Q: The target is a DUF3558 domain-containing protein from Amycolatopsis: MSALAAATVASLVACSGGGAADNNSSPSSSAPDASSSSADPSLKVPAPLPTQELLSDPCSALTDAQLADIGLAPPGKVSQGPPDLCGWSASTIPENRVNVGAVPQNKGGISDIYDQKAQQAYFQPVTVNGYPGVLAAADDLRSSGTCSLWVGITDQLAFTVVTMITTGQNKPKTCESAQKIGAAVVTHLKGAA

The starting antibody Fv is: VH: QVQLVQSGAEVKKPGASVKVSCKASGYTEILLLFNWMRQAPGQGLEWMGWIIDQIHLTKYADKFQGRVTFTLDTSISTAYMELSRLRSDDTAVYYCARNSWLKPWLRYWGQGTLVTVSS VL: DVVMTQSPLSLPVTLGQPASISCRSSQSLVRSEGVNMLHWYLQKPGQSPQLLIYKASTRFSGVPDRFSGSGSGTDFTLKISRVEAEDVGVYYCMQKFGLPRTFGQGTKLEIK

Here is the predicted structure of the unmutated complex.
């Protein structure tokens, strides 16, 4: 088997043949609300992260120290959802912006994003500080400096990072920036007590 | 249930501006966009661009760049499209429509707003 | 820009008879997963457009099963198996593969 088959399918469907045939079937039933999250073990989180702080205040996603390290200016500004997001501007280039927030509306966590895979202009699985993530959007705005990242932090909750880096040398690195910010959010959640 | 209600018809002279409103109610999806289209008399539909409520991200079709502005008033769930320096060929019905960030089809449309530009 | 070309532009049909509308794109609308980013809308007289078919072949909720969509890549077809009076209007295909979004010119369906 080539490397392309090992990414997702080999770990998921090792026993598709036996008498349990239908539990490996695609969701051919009517539109499931959580859709097939149990079918892909690569989408399960390694350990659920604390969610209460992020759900109650999306601006808690990053500490002031992390904002300084990334180059984002406090305070964040909440935009009410769905989902609620916190927005920050870059300290030195204020037209560059980031929005971050948990997506409790997606009850299957990251797997609800995977259910939309076929409609996306780009869909790039990534690992974010040990957690399953994906770069995905229905419109490809990456050359304009916009990228969206989705990261699973429990089996039922993901958060999103949307970067809008329209000016400066980091414009072509917008998805790299989104992943750096997503990793910082995961670091914060790992350390939350 | 999503419902989109647009402002009433307008008559303008060349060189003026027009501002069309689109009030949304109900939402069942995340990261919703307001799209704007127009339809000149006897012509097909033309996409003008979109704006995302949550993050104030705006994309204009190149044809309208520099003449159109999309804005939001999130307190009343209302999007606005302002088209400046109007010409007679801007006479059209203007529509708003919504989709979500991850779903590319335009499920809900406003009733349309006729803008007539005549001297 | 992706150019969408519909034919016919005018489609007179006898009640109860089938109708077929073609839509062609200047480039493929297929994503890597085989999904076609092509949608069909109906604009009834005096109304705004309403979604009929998305992703080339999936009927939107509440759309009668006499409507069907088919095709892939650059060539797409909307079929109505038995035209009813309520089907009168202008049919548009639209691509959401890329920006700007573009529509076909429209096909005006009328009852003879």
């Amino acid at each position: 088997m080539s490397a392309l088959a090992a990414a997702t399918v080999a770990s998921l469907v090792a026993c598709s043949g036996g008498g349990a045939a239908d539990n490996n079937s695609s969701p051919s039933s009517s539109a499931p609300d959580a859709s097939s999250s149990s079918a892909d073990p690569s989408l399960k989180v390694p350990a659920p992260l604390p969610t209460q702080e992020l759900l109650s205040d999306p601006c808690s996603a990053l500490t002031d120290a992390q904002l300084a390290d990334i180059g984002l200016a406090p305070p964040g500004k909440v935009s009410q959802g769905p989902p609620d997001l916190c927005g920050w501007s870059a300290s030195t280039i204020p037209e560059n912006r980031v929005n971050v927030g948990a997506v409790p509306q997606n009850k299957g966590g990251i797997s609800d994003i995977y259910d939309q895979k076929a409609q996306q202009a780009y869909f790039q699985p990534v690992t974010v500080n040990g957690y399953p993530g994906v770069l995905a959007a229905a419109d490809d705005l990456r050359s304009s400096g916009t990228c969206s990242l989705w990261v699973g932090i429990t089996d039922q909750l993901a958060f999103t990072v949307v970067t809008m880096i329209t000016t400066g040398q980091n414009k072509p690195k917008t998805c790299e920036s989104a992943q750096k910010i997503g990793a910082a959010v995961v670091t914060h959640l790992k350390g939350a007590a | 249930q999503v419902q989109l209600v647009q402002s009433g018809a307008e008559v303008k002279k060349p060189g003026a501006s027009v501002k069309v409103s689109c009030k949304a109610s109900g939402y069942t999806e995340i990261l919703l966009l307001f799209n704007w289209m127009r339809q000149a008399p006897g012509q097909g539909l033309e996409w003008m661009g979109w704006i995302i409520d949550q993050i104030h991200l705006t994309k204009y079709a190149d044809k309208f760049q520099g003449r159109v502005t999309f804005t939001l008033d999130t307190s009343i769930s209302t999007a606005y499209m302002e088209l400046s320096r109007l010409r007679s060929d801007d006479t059209a019905v203007y529509y708003c429509a919504r989709n979500s960030w991850l779903k590319p089809w335009l499920r809900y449309w406003g009733q349309g707003t006729l803008v007539t530009v005549s001297s | 820009d992706v150019v969408m070309t519909q034919s016919p532009l005018s489609l007179p049909v006898t009640l109860g008879q089938p109708a077929s509308i073609s839509c062609r794109s200047s480039q493929s609308l297929v994503r890597s997963e085989g999904v076609n980013m092509l949608h069909w809308y109906l604009q009834k007289p005096g109304q705004s457009p309403q979604l009929l078919i998305y992703k080339a072949s999936t009927r939107f909720s509440g759309v009668p099963d006499r409507f069907s969509g088919s095709g892939s890549g650059t060539d797409f077809t909307l079929k109505i198996s038995r035209v009813e009076a309520e089907d009168v209007g202008v049919y548009y295909c639209m691509q959401k593969f890329g920006l700007p979004r573009t529509f076909g010119q429209g096909t005006k369906l009328e009852i003879k």

A: Every structure and binding effect described here is a computational prediction, not a measurement.

Q: With each chain numbered sequentially, what does VH Leu102 to Ser do?

A: Computed binding goes down, so the start remains the best design so far. In CDR-H3, Leu102 nestles against the target's Ile113, Gln116 and Trp150, and its backbone hydrogen-bonds to target Gln120. Serine only grazes target Gln116 and Gln119. The antibody also shifts, and VH Trp105 loses contact with Gln119. A small polar residue probably cannot fill this partly hydrophobic site.

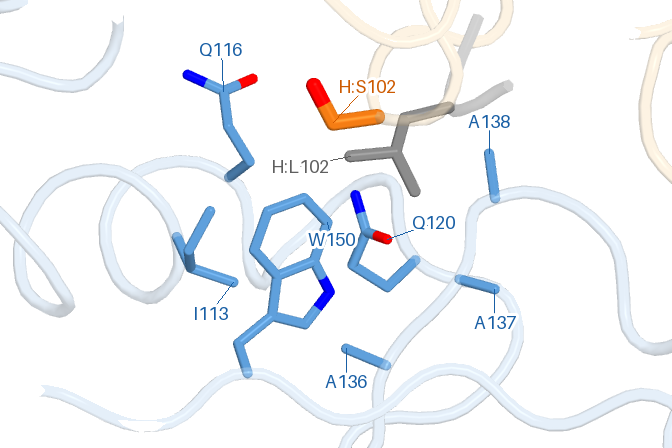
VH Leu102 (gray) to Ser (orange), with target residues in blue, including Ile113, Gln116, Gln120 and Trp150. Here and below, any dashes link polar atoms that lie close in one sampled model; the text follows the consensus of the predictions, so the two can differ.

Q: What about VH Glu29 to Asp, VH Lys103 to Glu and VL Val35 to Glu together?

A: The combination is predicted to be very harmful and is dropped. VH Lys103 rests against target Gln116, whereas its replacement only brushes target Gln119 and Ala138, and the binding position changes. VL residue 35 still meets target Ala118, and VH residue 29 still skims target Pro82. The added negative charge may be poorly tolerated, but this round cannot single out a mutation.

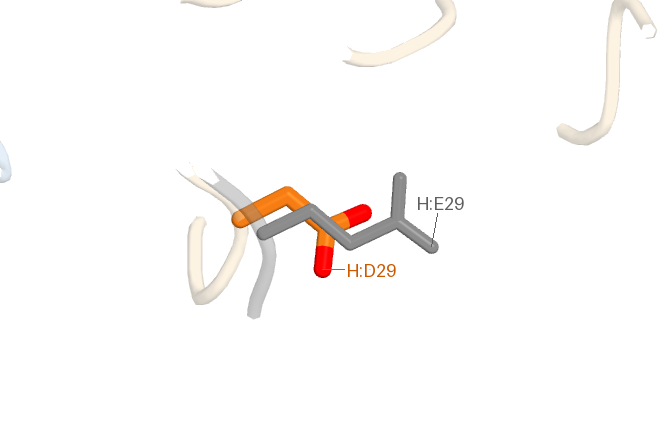
VH Glu29 to Asp, with no target residue near enough to draw.

Q: How does VL Glu33 to Tyr fare?

A: It is predicted to be harmless, but brings no gain and is not kept. This CDR-L1 glutamate touches target Lys117 and Ala118 and forms a salt bridge with the lysine. Tyrosine simply leans on Lys117, while VL Arg31 gains a hydrogen bond to the backbone of target Ala138. The salt bridge appears replaceable.

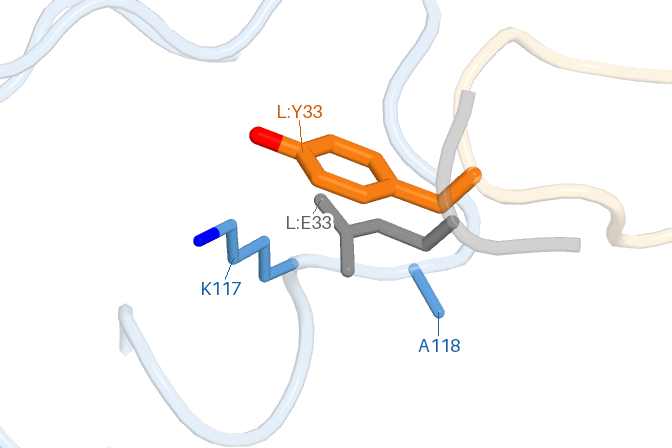
VL Glu33 to Tyr, beside target Lys117 and Ala118.

Q: And VH Gln54 to Tyr?

A: That mutation is predicted to be harmful, so glutamine stays. From CDR-H2, Gln54 hydrogen-bonds with target Ser79 and the backbone of Pro83, and lies against Gly81 and Leu85. Tyrosine retains only the Leu85 contact, and the antibody moves. The bulky ring probably cannot reproduce the amide's bonds to the target backbone.

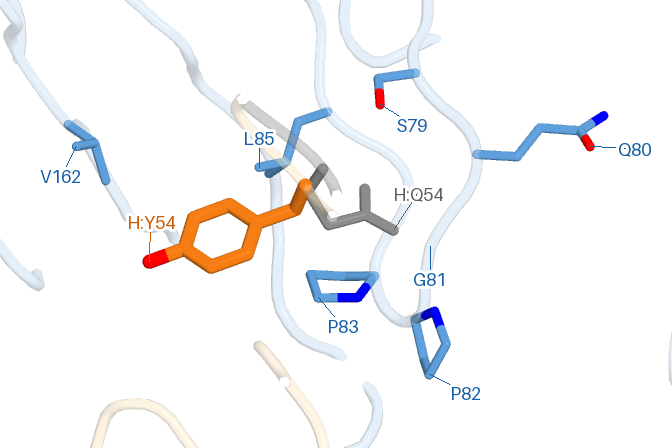
VH Gln54 to Tyr, with target residues including Ser79, Gly81, Pro83 and Leu85.

Q: What happens with VH Glu29 to Asp alone?

A: Computed binding goes up, making this the best design so far. Either acid at this CDR-H1 position makes only glancing contact with target Pro82, so the contacts do not explain the gain. The result does suggest that the second round's large loss involves one or both of its other mutations.

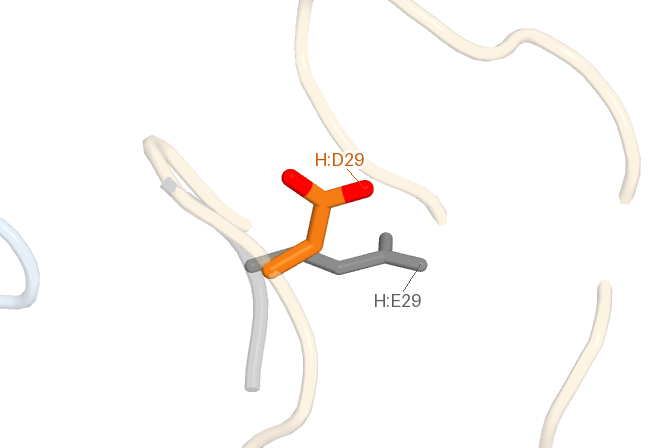
VH Glu29 to Asp, with the old binder overlaid on the new pose and no target residue close enough to show.

Q: On that background, what do VH Ile52 to Val, VH His56 to Gly and VL Gly98 to Gln do?

A: Together they are predicted to be helpful, and all are carried forward. VH residue 52 and VL residue 98 have no consistent target contact before or after, and VH Gly56 gives up histidine's faint touch on target Arg97. The antibody settles differently: VH Gln54 now lies against target Ser79, VH Ile55 against target Leu85, and VL Arg31 against target Gln120. Meanwhile, the bond from Gln54's backbone to Ser79 disappears, as does the packing of VL Lys55 against target Gln119. Smaller CDR-H2 side chains may let the loop seat better, though no single mutation can be credited.

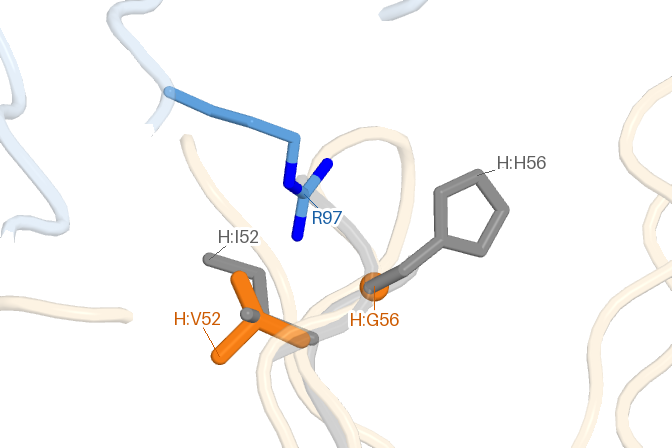
VH His56 to Gly and Ile52 to Val, with target Arg97.

Q: What comes of VH Leu57 to Arg, VH Lys103 to Thr and VL Arg101 to Leu?

A: Computed binding holds about level, and the set is not adopted. VH Leu57 sits against target Thr146 and Met164; arginine keeps Met164 and hydrogen-bonds to target Ser144 and Thr146. VH Thr103 loosens the contact with target Gln116. VL Leu101 loses the salt bridge to target Asp139, but VL Lys96 takes it over and VL Leu99 also meets that aspartate. Gains and losses may cancel.

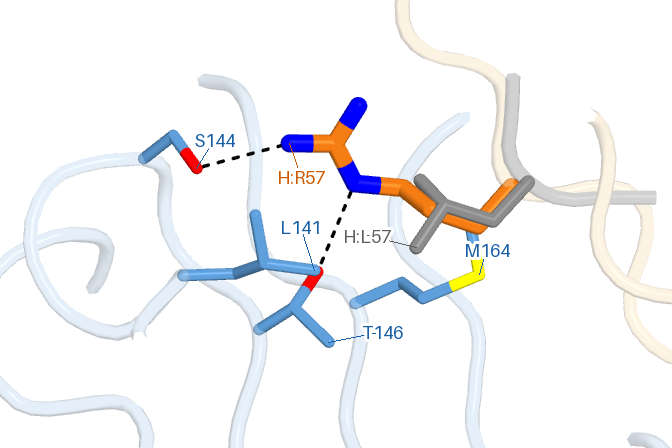
VH Leu57 to Arg, with target Leu141, Ser144, Thr146 and Met164.

Q: How about VH Trp101 to Tyr, VH Leu102 to Asp and VL Arg101 to Lys?

A: This round sends computed binding down and is set aside. VH Trp101 fits against target Ala137, Thr146 and Ser148, hydrogen-bonds to Ser148 and pairs backbone to backbone with Ala138. Tyrosine merely grazes Ala138. VH Asp102 still meets target Gln116 but leaves Ile113, Gln120 and Trp150. VL Lys101 preserves the salt bridge. The antibody shifts, and VH Ile30 also parts from Trp150. Lost hydrophobic packing in CDR-H3 is a likely cause, although the mutations are not separated here.

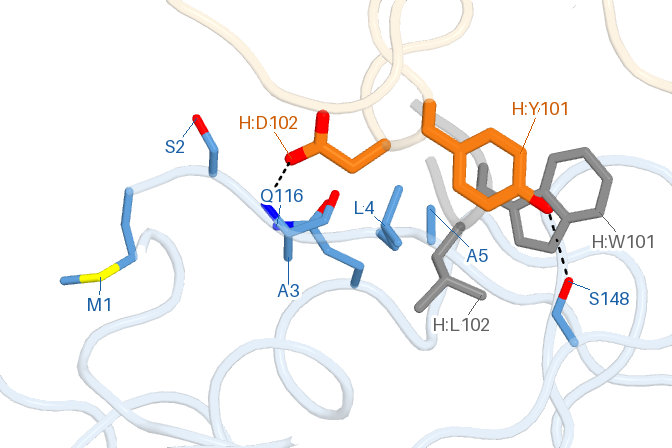
VH Trp101 to Tyr and Leu102 to Asp, with target Met1 through Ala5, Gln116 and Ser148.

Q: What does VH Leu33 to Ala do?

A: It is predicted to be harmful, and leucine is retained. Neither residue has a stable target contact from this CDR-H1 position, yet VH Ile55 loses its hold on target Leu85. Leu33 may support the binding loops from within the antibody.

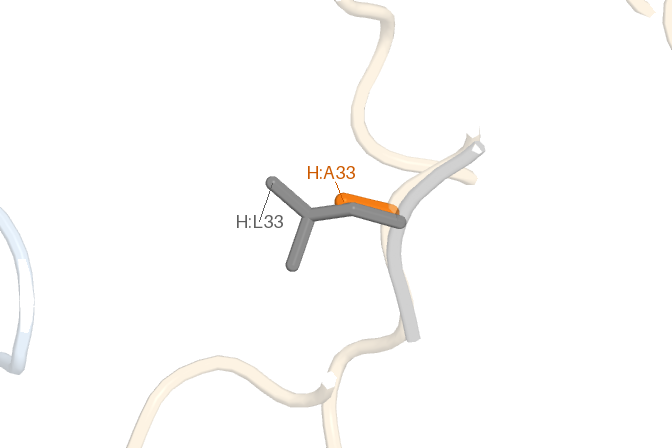
VH Leu33 to Ala, with the old binder laid over the new pose and no target residue within drawing range.

Q: And VH Trp101 to Ser?

A: Computed binding goes down, so tryptophan stays. Its packing and hydrogen bonds give way to a light touch on target Ala138. As the antibody repositions, VH Ile30 loses target Trp150, and VH Leu102 no longer nestles against target Ile113 and Gln120. The large indole seems to anchor its neighbours too, which fits the lost contacts with tyrosine.

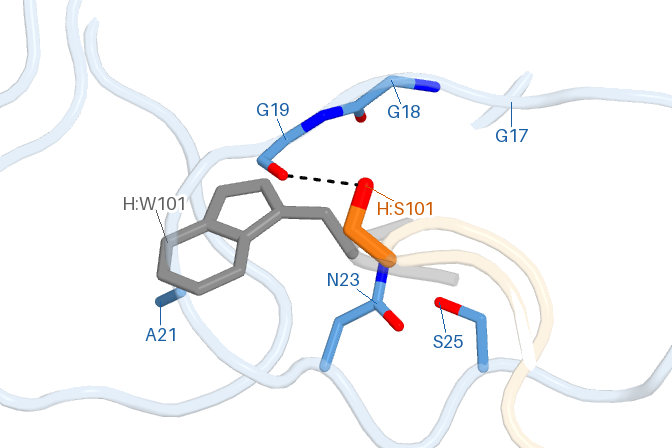
VH Trp101 to Ser, with the old binder overlaid on the new pose and target residues including Gly17, Ala21, Asn23 and Ser25.

Q: What is the effect of VL Lys96 to Ser?

A: The mutation is predicted to be helpful and joins the best design so far. In CDR-L3, lysine has no lasting target contact, while serine just reaches target Asp139. VL Leu99 comes against Asp139 and VH Leu32 against target Pro82, although VH Pro104 loses target Gln119. Removing a long side chain may help the surrounding loops fit.

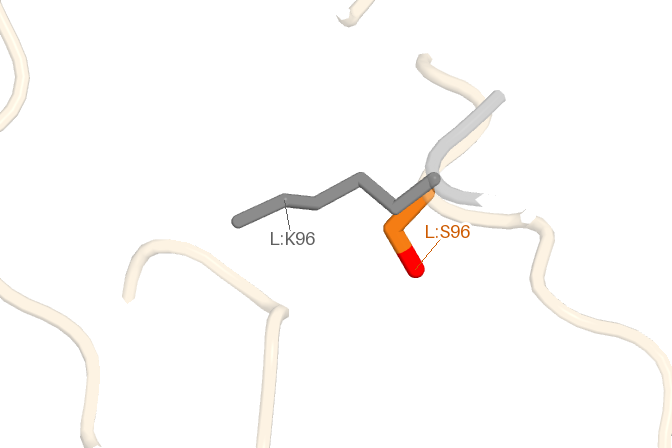
VL Lys96 to Ser, with no target residue near enough to appear.

Q: How does VL Lys55 to His compare?

A: Computed binding is about unchanged, and lysine stays. In CDR-L2, histidine turns a marginal contact with target Gln119 into a fuller one, and VL Arg31 gains a hydrogen bond to that glutamine's backbone. These extra contacts apparently add little.

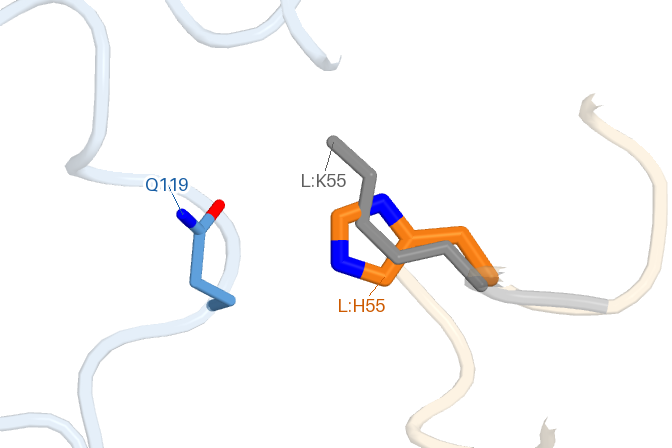
VL Lys55 to His near target Gln119, with the old binder superimposed on the new pose.

Q: What about VH Lys103 to Leu?

A: Leucine is predicted to be harmless, with no advantage, and is not carried forward. Both side chains rest against target Gln116, though the backbone of VH Leu102 loses a hydrogen bond to target Gln119. Lysine's hydrocarbon stretch may matter more here than its charge.

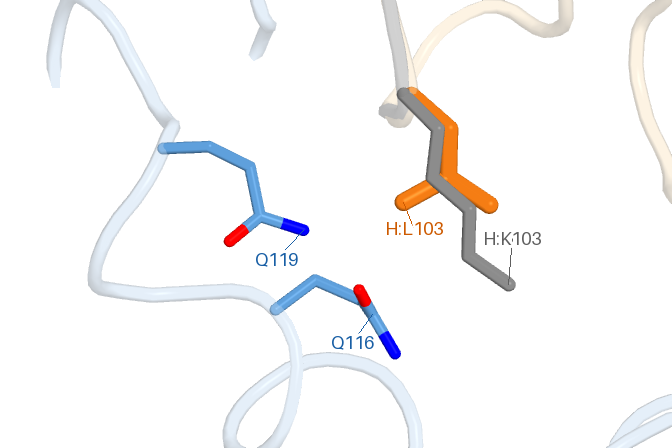
VH Lys103 to Leu near target Gln116 and Gln119, with the old binder overlaid on the new pose.

Q: And VH Tyr27 to Trp, VL Val35 to Pro and VL Arg101 to Pro?

A: Computed binding stays much the same, so the best design so far stands. VH residue 27 keeps its contact with target Pro82, as VL residue 35 does with target Ala118. VL Pro101 loses the salt bridge to target Asp139. The salt bridge from VL Glu33 to target Lys117 and the hydrogen bond from VH Lys59 to target Ser144 also go, while VL Arg31 bonds to the backbone of target Gln119. Again, the salt bridges look dispensable.

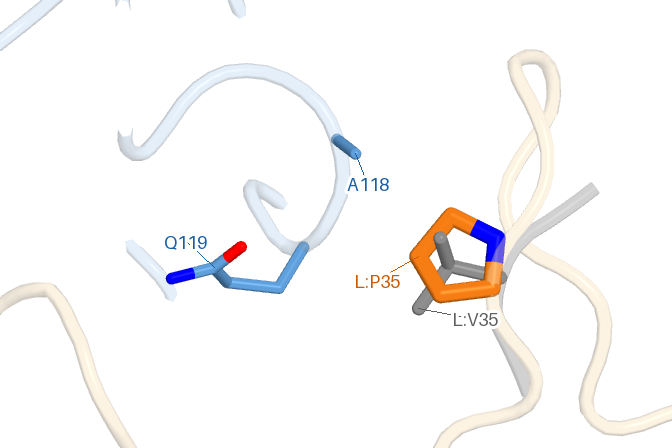
VL Val35 to Pro near target Ala118 and Gln119, with the old binder laid over the new pose.

Q: Which design is best overall?

A: The one carrying VH Glu29 to Asp, Ile52 to Val and His56 to Gly, plus VL Lys96 to Ser and Gly98 to Gln. Its computed binding is far above the start's, and its interface is predicted with confidence.

Its sequence is: VH: QVQLVQSGAEVKKPGASVKVSCKASGYTDILLLFNWMRQAPGQGLEWMGWIVDQIGLTKYADKFQGRVTFTLDTSISTAYMELSRLRSDDTAVYYCARNSWLKPWLRYWGQGTLVTVSS VL: DVVMTQSPLSLPVTLGQPASISCRSSQSLVRSEGVNMLHWYLQKPGQSPQLLIYKASTRFSGVPDRFSGSGSGTDFTLKISRVEAEDVGVYYCMQSFQLPRTFGQGTKLEIK

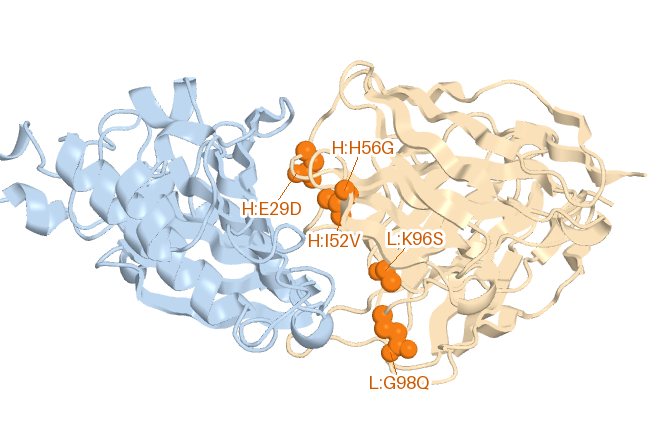
The whole final complex, with the target pale blue, the binder pale orange and side chains that differ from the start as orange spheres.

Q: What does this target want from a binder?

A: The predictions favor a hydrophobic CDR-H3 anchor: VH Trp101 against target Ala137, Thr146 and Ser148, and VH Leu102 against target Ile113 and Trp150. They also favor a hydrogen-bonding glutamine at VH 54, facing target Ser79 and Pro83. Around these, VH Ile30 and Leu31 cover target Pro82, Pro83 and Trp150, and VH Ile55 covers target Leu85 and Met164, though no round varies them.

The predicted gains come from positions with little direct contact, mostly through shorter side chains. VH 103 accepts lysine or leucine, and the VL salt bridges to target Lys117 and Asp139 appear negotiable. The predictions argue against shrinking VH Trp101, Leu102 or the seemingly supportive Leu33, placing tyrosine at VH 54, or introducing glutamates at VH 103 and VL 35 together.